A binder for the Mu-like prophage DNA circulation protein from Pseudomonadota has to deal with two kinds of surface at once. The site offers a helical face of leucine, alanine and isoleucine bordered by basic side chains, and beside it strands and loops that mix nonpolar groups with polar amides. Burying the nonpolar parts is generally rewarding, but any polar group taken out of water needs a new partner.

Target sequence: MTTPNTGFYTAAHNTAEQLRNKAHKLTQLALAAINRKPPLMVREVPITGTIQQIAHEFYGDYKRADELLRLNPQIRYPNLIERGEWLNSYVK

Starting minibinder, 63 residues in three helices: SKSYKEEAYDILKGFTYDEVPFFIKLWEKLVKRLLKEGKEYDASVAYGIWNVMERVKEEKENQ

Modelled complex:
Amino acid sequence: MTTPNTGFYTAAHNTAEQLRNKAHKLTQLALAAINRKPPLMVREVPITGTIQQIAHEFYGDYKRADELLRLNPQIRYPNLIERGEWLNSYVK
Amino acid sequence: SKSYKEEAYDILKGFTYDEVPFFIKLWEKLVKRLLKEGKEYDASVAYGIWNVMERVKEEKENQ
């Protein structure tokens, strides 16, 4: 570029460019991770209920509830998990 | 080797206190979109980065 912008437009442009570059960097990291072999997938909780009920919904096996809890340390109340929440789970 | 979540953490540590909440909201929209499109694995990766963003936000709030 041979002609610089005005001082205001240059400052505003550089600020916006910094945010765009940060978004791009995180996006490229995500794409690189997606291209690796995945350990996990996200499933939406289909019913409000206990972690055992949700494990049954995901896997057909309520005994995998402990596994599901280990994958989701953010769960505060395993007896009341709301429909629409996102949980990490194994693919199979 | 270094996991993608560890790489995300190193990147996000350098963000300012005000920038992190912007990216949390952006990434929430990304995860929801990926789930609506049936891209559950892609959503899992994005969700992992979202969790790192929440960790970084909490750490900056404690500084």
């Amino acid at each position: 570029m041979t002609t610089p912008n005005t001082g205001f437009y240059t400052a505003a442009h550089n600020t916006a460019e910094q945010l765009r570059n940060k978004a791009h960097k995180l996006t490229q990291l995500a794409l690189a991770a997606i291209n690796r072999k995945p350990p996990l997938m996200v499933r939406e909780v289909p019913i409000t209920g206990t972690i055992q009920q949700i494990a049954h919904e995901f896997y057909g096996d309520y005994k995998r509830a402990d596994e599901l809890l280990r994958l989701n340390p953010q769960i505060r109340y395993p007896n009341l998990i709301e429909r629409g929440e996102w949980l990490n789970s194994y693919v199979k | 080797s270094k996991s993608y979540k560890e790489e995300a953490y190193d990147i996000l540590k350098g963000f300012t206190y005000d920038e992190v909440p912007f990216f949390i909201k952006l990434w929430e929209k990304l995860v929801k979109r990926l789930l609506k499109e049936g891209k559950e694995y892609d959503a899992s990766v994005a969700y992992g980065i979202w969790n790192v963003m929440e960790r970084v936000k909490e750490e900056k709030e404690n500084q």

Every structure and binding outcome here is a prediction from a modelled interface, and none has been measured.

At the start, binder Ile11, Leu12, Phe15, Phe23 and Trp27 gather around target Leu26, while the binder's third helix runs past target Ala30, Ile34, Met41 and Asn88. Each variant is built on the best design so far, called the current lead, and compared with it.

## Variant 1

The Tyr4Phe + Glu19Pro + Lys32Val variant is predicted to bind far less avidly than the starting design. In the current lead, binder Tyr4 rests on target Ala33, Glu19 forms a salt bridge with target Lys22, and Lys32 has no lasting contact. Proline removes that charge pairing and may disturb the second helix, but the variant cannot be placed reliably on the target, so the cause stays open.

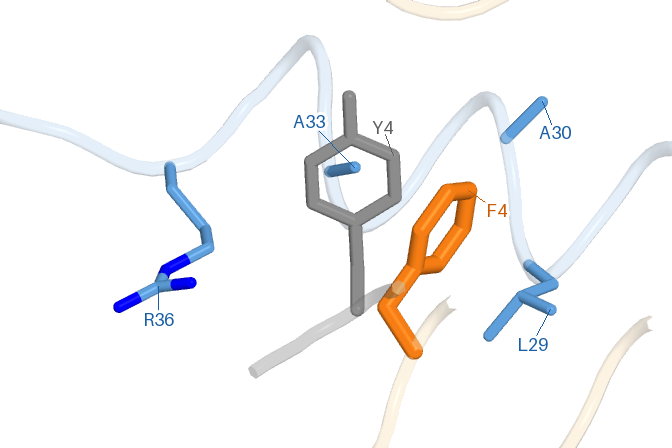
Tyr4Phe near target Leu29, Ala30, Ala33 and Arg36, with the old side chain gray, the new one orange and the target's residues blue. In every panel, a dashed line is a polar contact in that particular model; the description keeps to bonds found in a majority of the models.

## Variant 2

Carrying Pro21Leu, the binder is expected to form an interaction that roughly matches that of the current lead. Neither proline nor leucine at this second-helix position keeps in contact with the target, which probably explains the indifference. The edit is not kept.

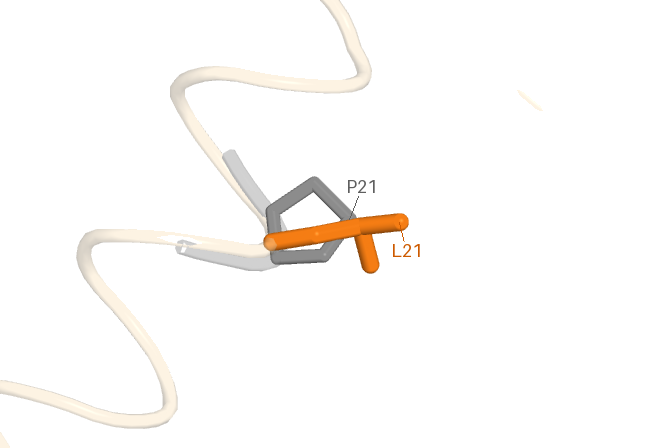
Pro21Leu, with the old binder laid onto the new pose and no target residue close enough to draw.

## Variant 3

For Lys5Leu + Asp42Pro, the prediction is favorable. Binder Lys5 has no stable partner, whereas leucine reaches from the first helix to target Leu71 and Pro73, a nonpolar patch suited to a hydrocarbon side chain. Binder Pro42 keeps the aspartate's contact with target Ile34 without bringing a charge to it. Elsewhere, binder Tyr4 gains a hydrogen bond to target Asn88, and Ser44 one to the backbone of target Val42. Either edit could be responsible, and both enter the current lead.

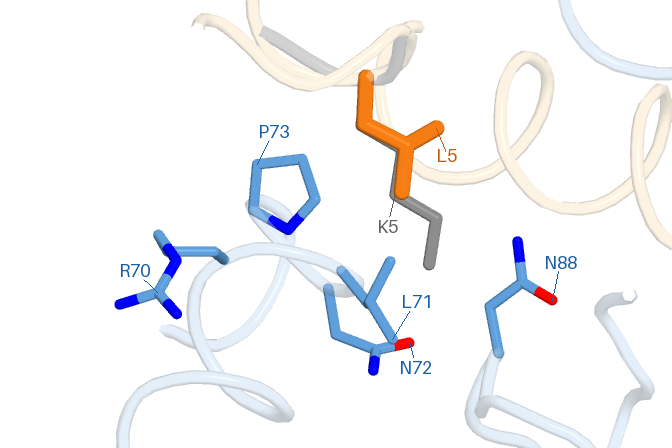
Lys5Leu beside target Arg70, Leu71 and Pro73, with the old binder laid onto the new pose.

## Variant 4

Tyr4Glu + Leu12Lys + Arg55Lys sharply reduces predicted affinity. In the current lead, Tyr4 lies against target Ala33 and Leu40, Leu12 meets target Leu26, and Arg55 hydrogen-bonds to the backbone of target Pro73. No dependable complex emerges after the edits. Placing charges at two nonpolar contacts is a plausible cause, though the shorter lysine at position 55 may contribute.

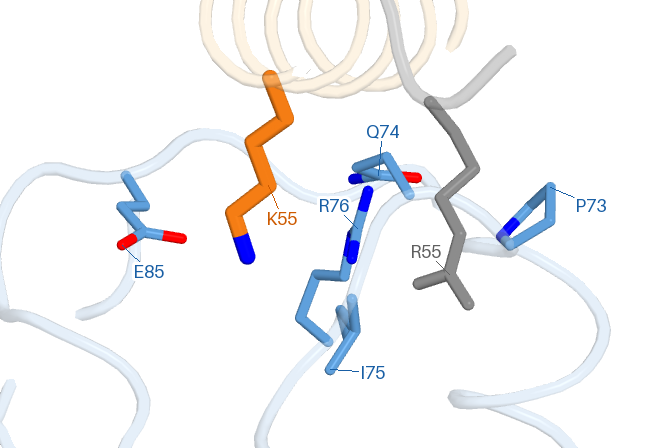
Arg55Lys near target Pro73, Gln74 and Glu85, with the variant laid onto the earlier design's pose.

## Variant 5

The Phe23Gln + Leu26Phe + Ile49Val variant is expected to bind much less avidly than the current lead, and its position on the target is uncertain. Binder Phe23 spans target Leu19, Lys22, Ala23 and Leu26, a surface that polar glutamine would probably cover poorly. Valine also shortens the side chain facing target Ala30, while the binder's own Leu26 has no regular target contact to lose.

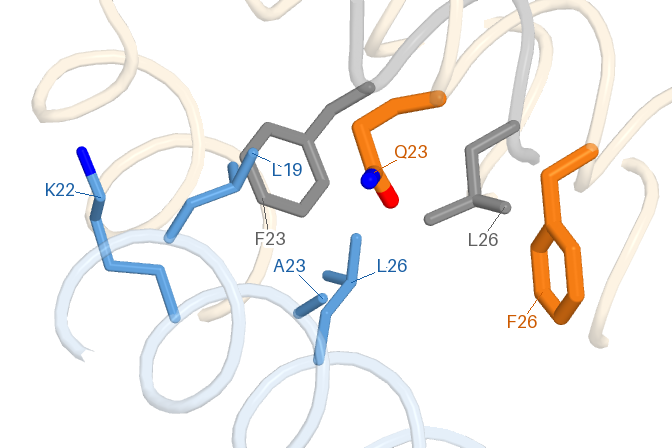
Binder edits Phe23Gln and Leu26Phe, with target Leu19, Lys22, Ala23 and Leu26.

## Variant 6

With Ile11Tyr + Trp27Met + Ile49Phe, the modelled interaction is far weaker than that of the current lead. All three original residues face the target helix: Ile11 at its Lys25 and Leu26, Trp27 at its Leu26, and Ile49 at its Ala30. Two new aromatic rings may crowd this face, but there is no trustworthy bound structure to confirm that or to clear the methionine.

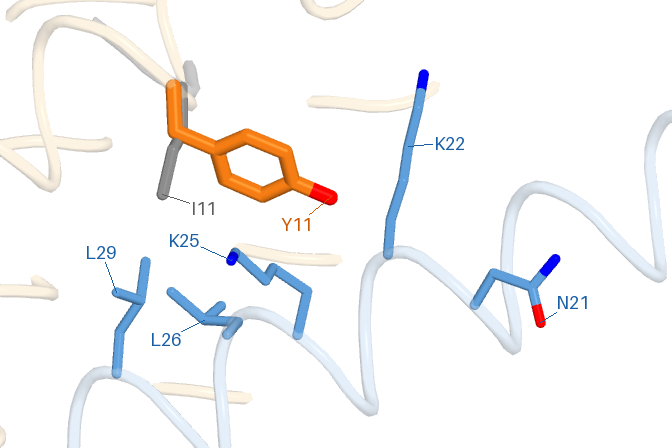
Ile11Tyr beside target Lys22, Lys25, Leu26 and Leu29.

## Variant 7

The computed effect of Trp27Tyr + Ser44Ala + Trp50Leu is strongly favorable. Binder Tyr27 holds the contact with target Leu26 using a smaller ring. In the third helix, Ala44 gives up serine's hydrogen bond to the backbone of target Val42, but touches target Leu40 as well as Met41 and bonds through its own backbone to target Asn88. Binder position 50 stays off the interface.

Nearby, binder Leu35 picks up target Trp86 and Tyr47 picks up target Leu87, although Tyr4 loses its hydrogen bond. A methyl group may let the helix sit more snugly on the target's strands, but this variant cannot divide the credit. All three edits are carried forward.

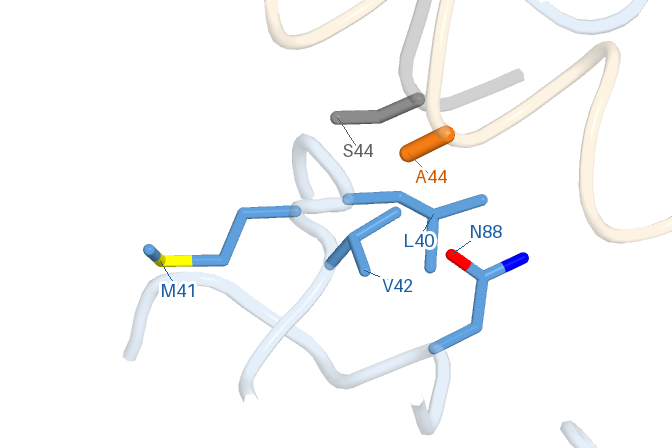
Ser44Ala against target Leu40, Met41, Val42 and Asn88.

## Variant 8

Gly48Ala + Asn51Arg greatly lowers predicted affinity, leaving no credible bound arrangement. In the current lead, Gly48 just grazes target Asn88, while Asn51 lies against target Pro73 and hydrogen-bonds to target Gln74. Both edits add bulk along the third helix, where room may be scarce.

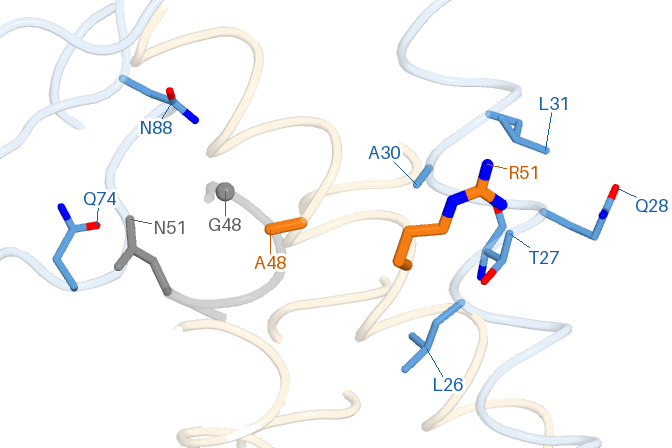
Asn51Arg and Gly48Ala with target residues including Ala30, Gln74 and Asn88, the variant laid onto the earlier design's pose.

## Variant 9

The Val45Ile + Asn51Arg variant is predicted to bind far less avidly than the current lead. Isoleucine touches the same target residues as valine: Ala30, Ala33 and Ile34. Arginine trades the hydrogen bond to target Gln74 for a salt bridge with target Glu85. Meanwhile, binder Glu7 loses its salt bridge to target Arg36, and Leu35 leaves target Trp86. The larger side chains may shift the binder at a cost that the new ion pair cannot repay.

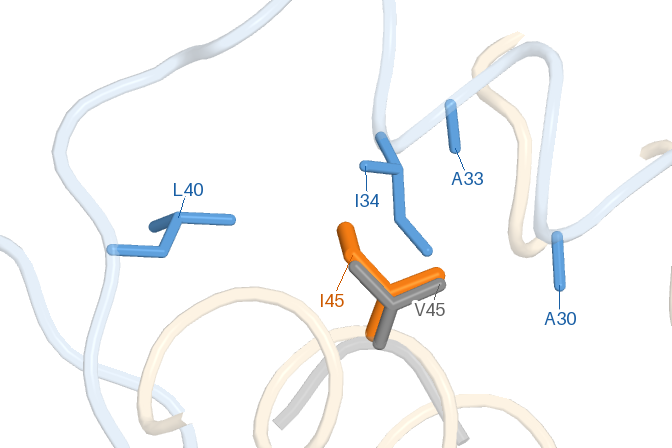
Val45Ile among target Ala30, Ala33, Ile34 and Leu40.

## Variant 10

Carrying Phe15Asp + Tyr47Ile + Gly48Thr, the binder forms a much weaker computed interaction, with no well-defined placement. In the current lead, Phe15 reaches from a loop to target Lys22 and Leu26, and Tyr47 covers target Val42, Trp86 and Leu87. The edits remove both rings and put a branched side chain where glycine skims target Asn88. Any of these changes could be damaging.

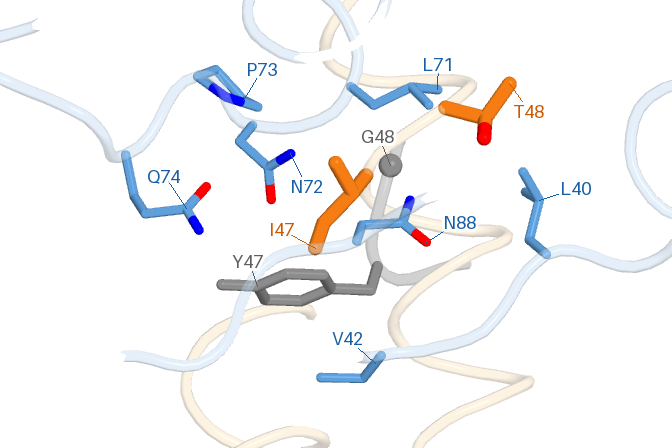
Tyr47Ile and Gly48Thr near target Val42, Leu71, Pro73 and Asn88.

## Variant 11

For Tyr4Trp + Leu12Val, the prediction is unfavorable. Tryptophan meets target Ala33 and Leu40 just as tyrosine does, so its size wins it no new partner. The shorter Val12 scarcely reaches target Leu26, and binder Phe23 loses that residue too. Although binder Ile11 regains it, poorer coverage of this leucine is a reasonable explanation.

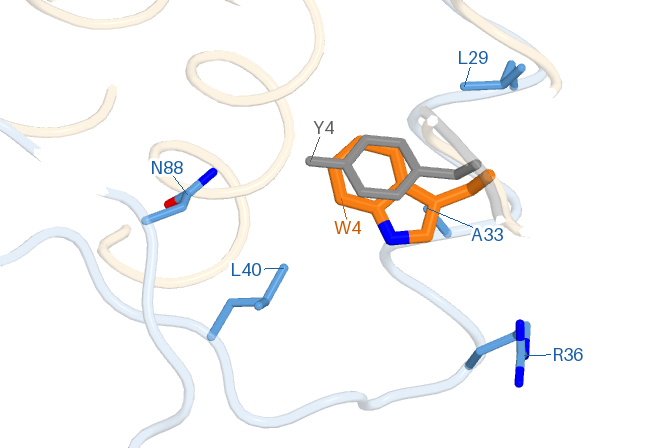
Tyr4Trp beside target Leu29, Ala33, Arg36 and Leu40.

## Variant 12

Lys5Leu and Ser44Ala are reversed in Leu5Lys + Ala44Ser, which cuts predicted affinity steeply. Neither restored residue holds a target contact: lysine gives up target Leu71, and serine gives up target Leu40, Met41 and Asn88. Binder Tyr4 also slips off target Leu40. This supports nonpolar side chains at the pair of positions without showing which matters more.

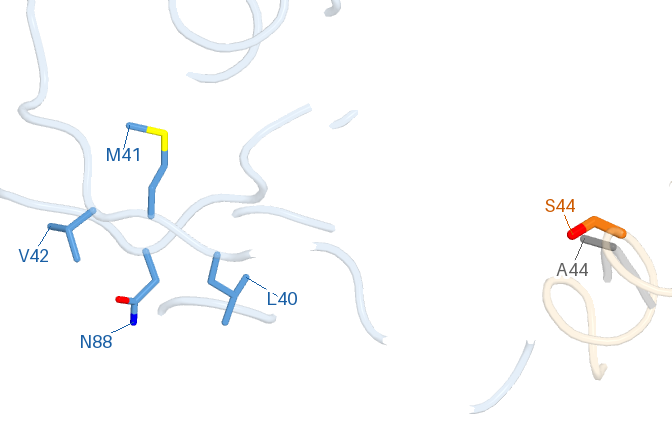
Ala44Ser with target Leu40, Met41, Val42 and Asn88.

## Variant 13

The Tyr47Asp variant is expected to bind far less avidly than the current lead. Tyrosine lies across target Val42, Trp86 and Leu87 and hydrogen-bonds to the backbone of that tryptophan. The short, charged aspartate keeps none of this, and binder Tyr4, Leu5 and Leu35 lose contacts as well. Because the edit stands alone, the loss belongs to position 47, whose ring appears to steady the surrounding interface.

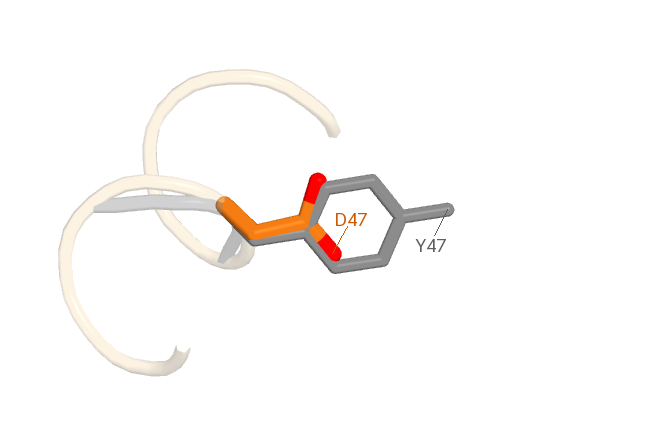
Tyr47Asp, with the old binder laid onto the new pose and no target residue near enough to draw.

## Variant 14

With Tyr41Asn, the binder forms a stronger modelled interaction than the current lead. Near the start of the third helix, tyrosine hydrogen-bonds to the backbone of target Ala33, Ile34 and Arg36 and leans on target Ile34, Pro39 and Leu40. Asparagine keeps the Ile34 bond and the Pro39 contact, and adds a bond to the backbone of target Leu40. Its compact amide can both donate and accept, and may fit this stretch of backbone better despite touching less. The edit joins the current lead.

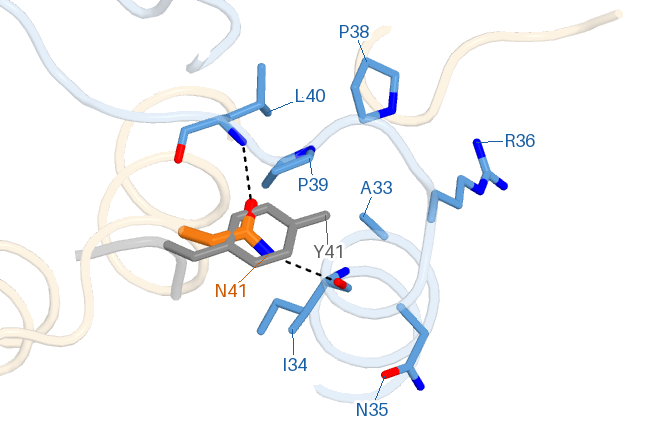
Tyr41Asn beside target Ala33, Ile34, Arg36, Pro39 and Leu40.

## Variant 15

The computed effect of Tyr4Ile + Glu40Met + Val45Leu is strongly unfavorable. Binder position 4 exchanges target Leu40 for Leu29, position 40 lets go of target Met41, and position 45 exchanges target Ile34 for Leu40. New contacts appear at target Arg70, but binder Asn41 and Tyr47 lose their bonds to the backbone of target Ile34 and Trp86, respectively. Together the edits seem to push the binder into a poorer seating.

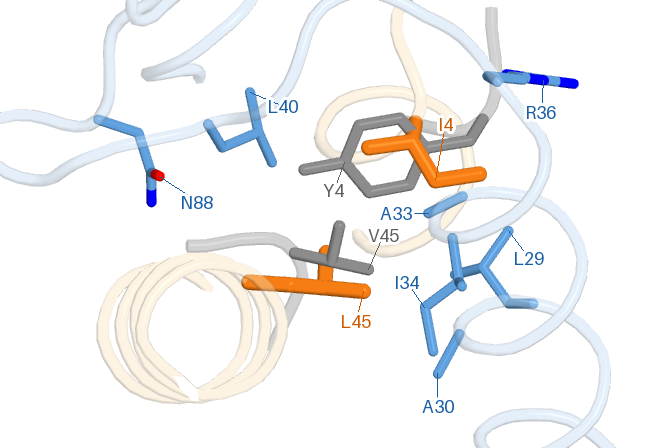
Val45Leu and Tyr4Ile among target Leu29, Ala30, Ala33, Ile34 and Leu40.

## Variant 16

The Ala44Val substitution greatly reduces predicted affinity. Valine still touches target Leu40 and Met41 and adds Val42, but the backbone hydrogen bond to target Asn88 disappears. Binder Leu35, Glu40 and Asn41 also part from target Trp86, Met41 and Pro39, respectively. The two extra methyl groups probably wedge the surfaces apart, and alanine stays.

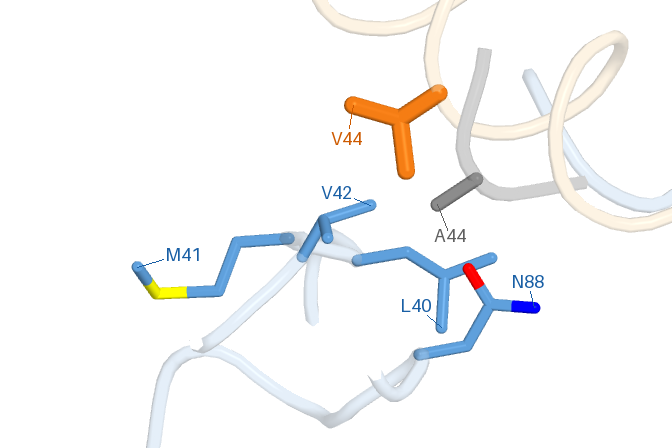
Ala44Val against target Leu40, Met41, Val42 and Asn88.

## The resulting design

The best design overall carries Lys5Leu + Trp27Tyr + Tyr41Asn + Asp42Pro + Ser44Ala + Trp50Leu. It is predicted to bind far better than the starting design, and its interface is modelled with confidence.

Final sequence: SKSYLEEAYDILKGFTYDEVPFFIKLYEKLVKRLLKEGKENPAAVAYGILNVMERVKEEKENQ

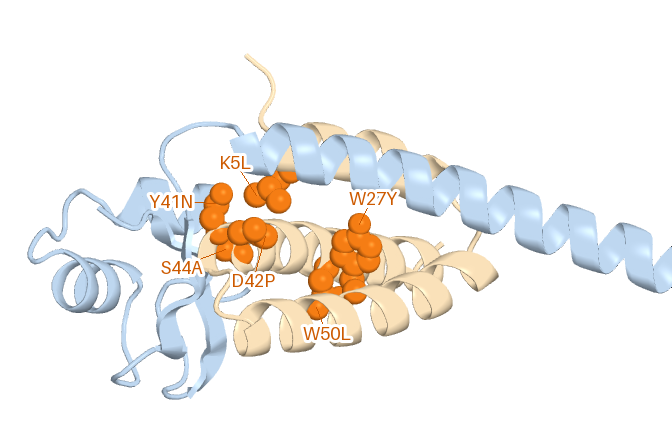
The whole final complex, with the target pale blue, the binder pale orange and the side chains that differ from the start as orange spheres.

## What this target wants

The clearest preferences come from single edits in the binder's third helix. The predictions favor tyrosine at position 47 to cover the target's strands, alanine at 44 for a close approach to target Leu40 and Met41, and asparagine at 41 to pair with the target's backbone. They argue against aspartate at 47 and against even valine's modest bulk at 44.

Grouped edits give less certain guidance. They favor a nonpolar cover for target Leu26 and its neighbors, supplied by binder Ile11, Leu12, Phe15, Phe23 and Tyr27, together with Leu5 against target Leu71. Binder Tyr4, Pro42, Val45 and Ile49 continue the packing along target Ala30, Ala33 and Ile34. Around these, the model retains salt bridges from binder Glu7 and Glu19 to target Arg36 and Lys22, and hydrogen bonds from binder Asn51 and Arg55 to target Gln74 and Pro73.

The predictions disfavor variants that put charged or polar groups into the nonpolar cover, or that enlarge binder positions 45, 48 and 51. They favor side chains sized to let the neighboring contacts survive, even when a larger one would touch more of the target.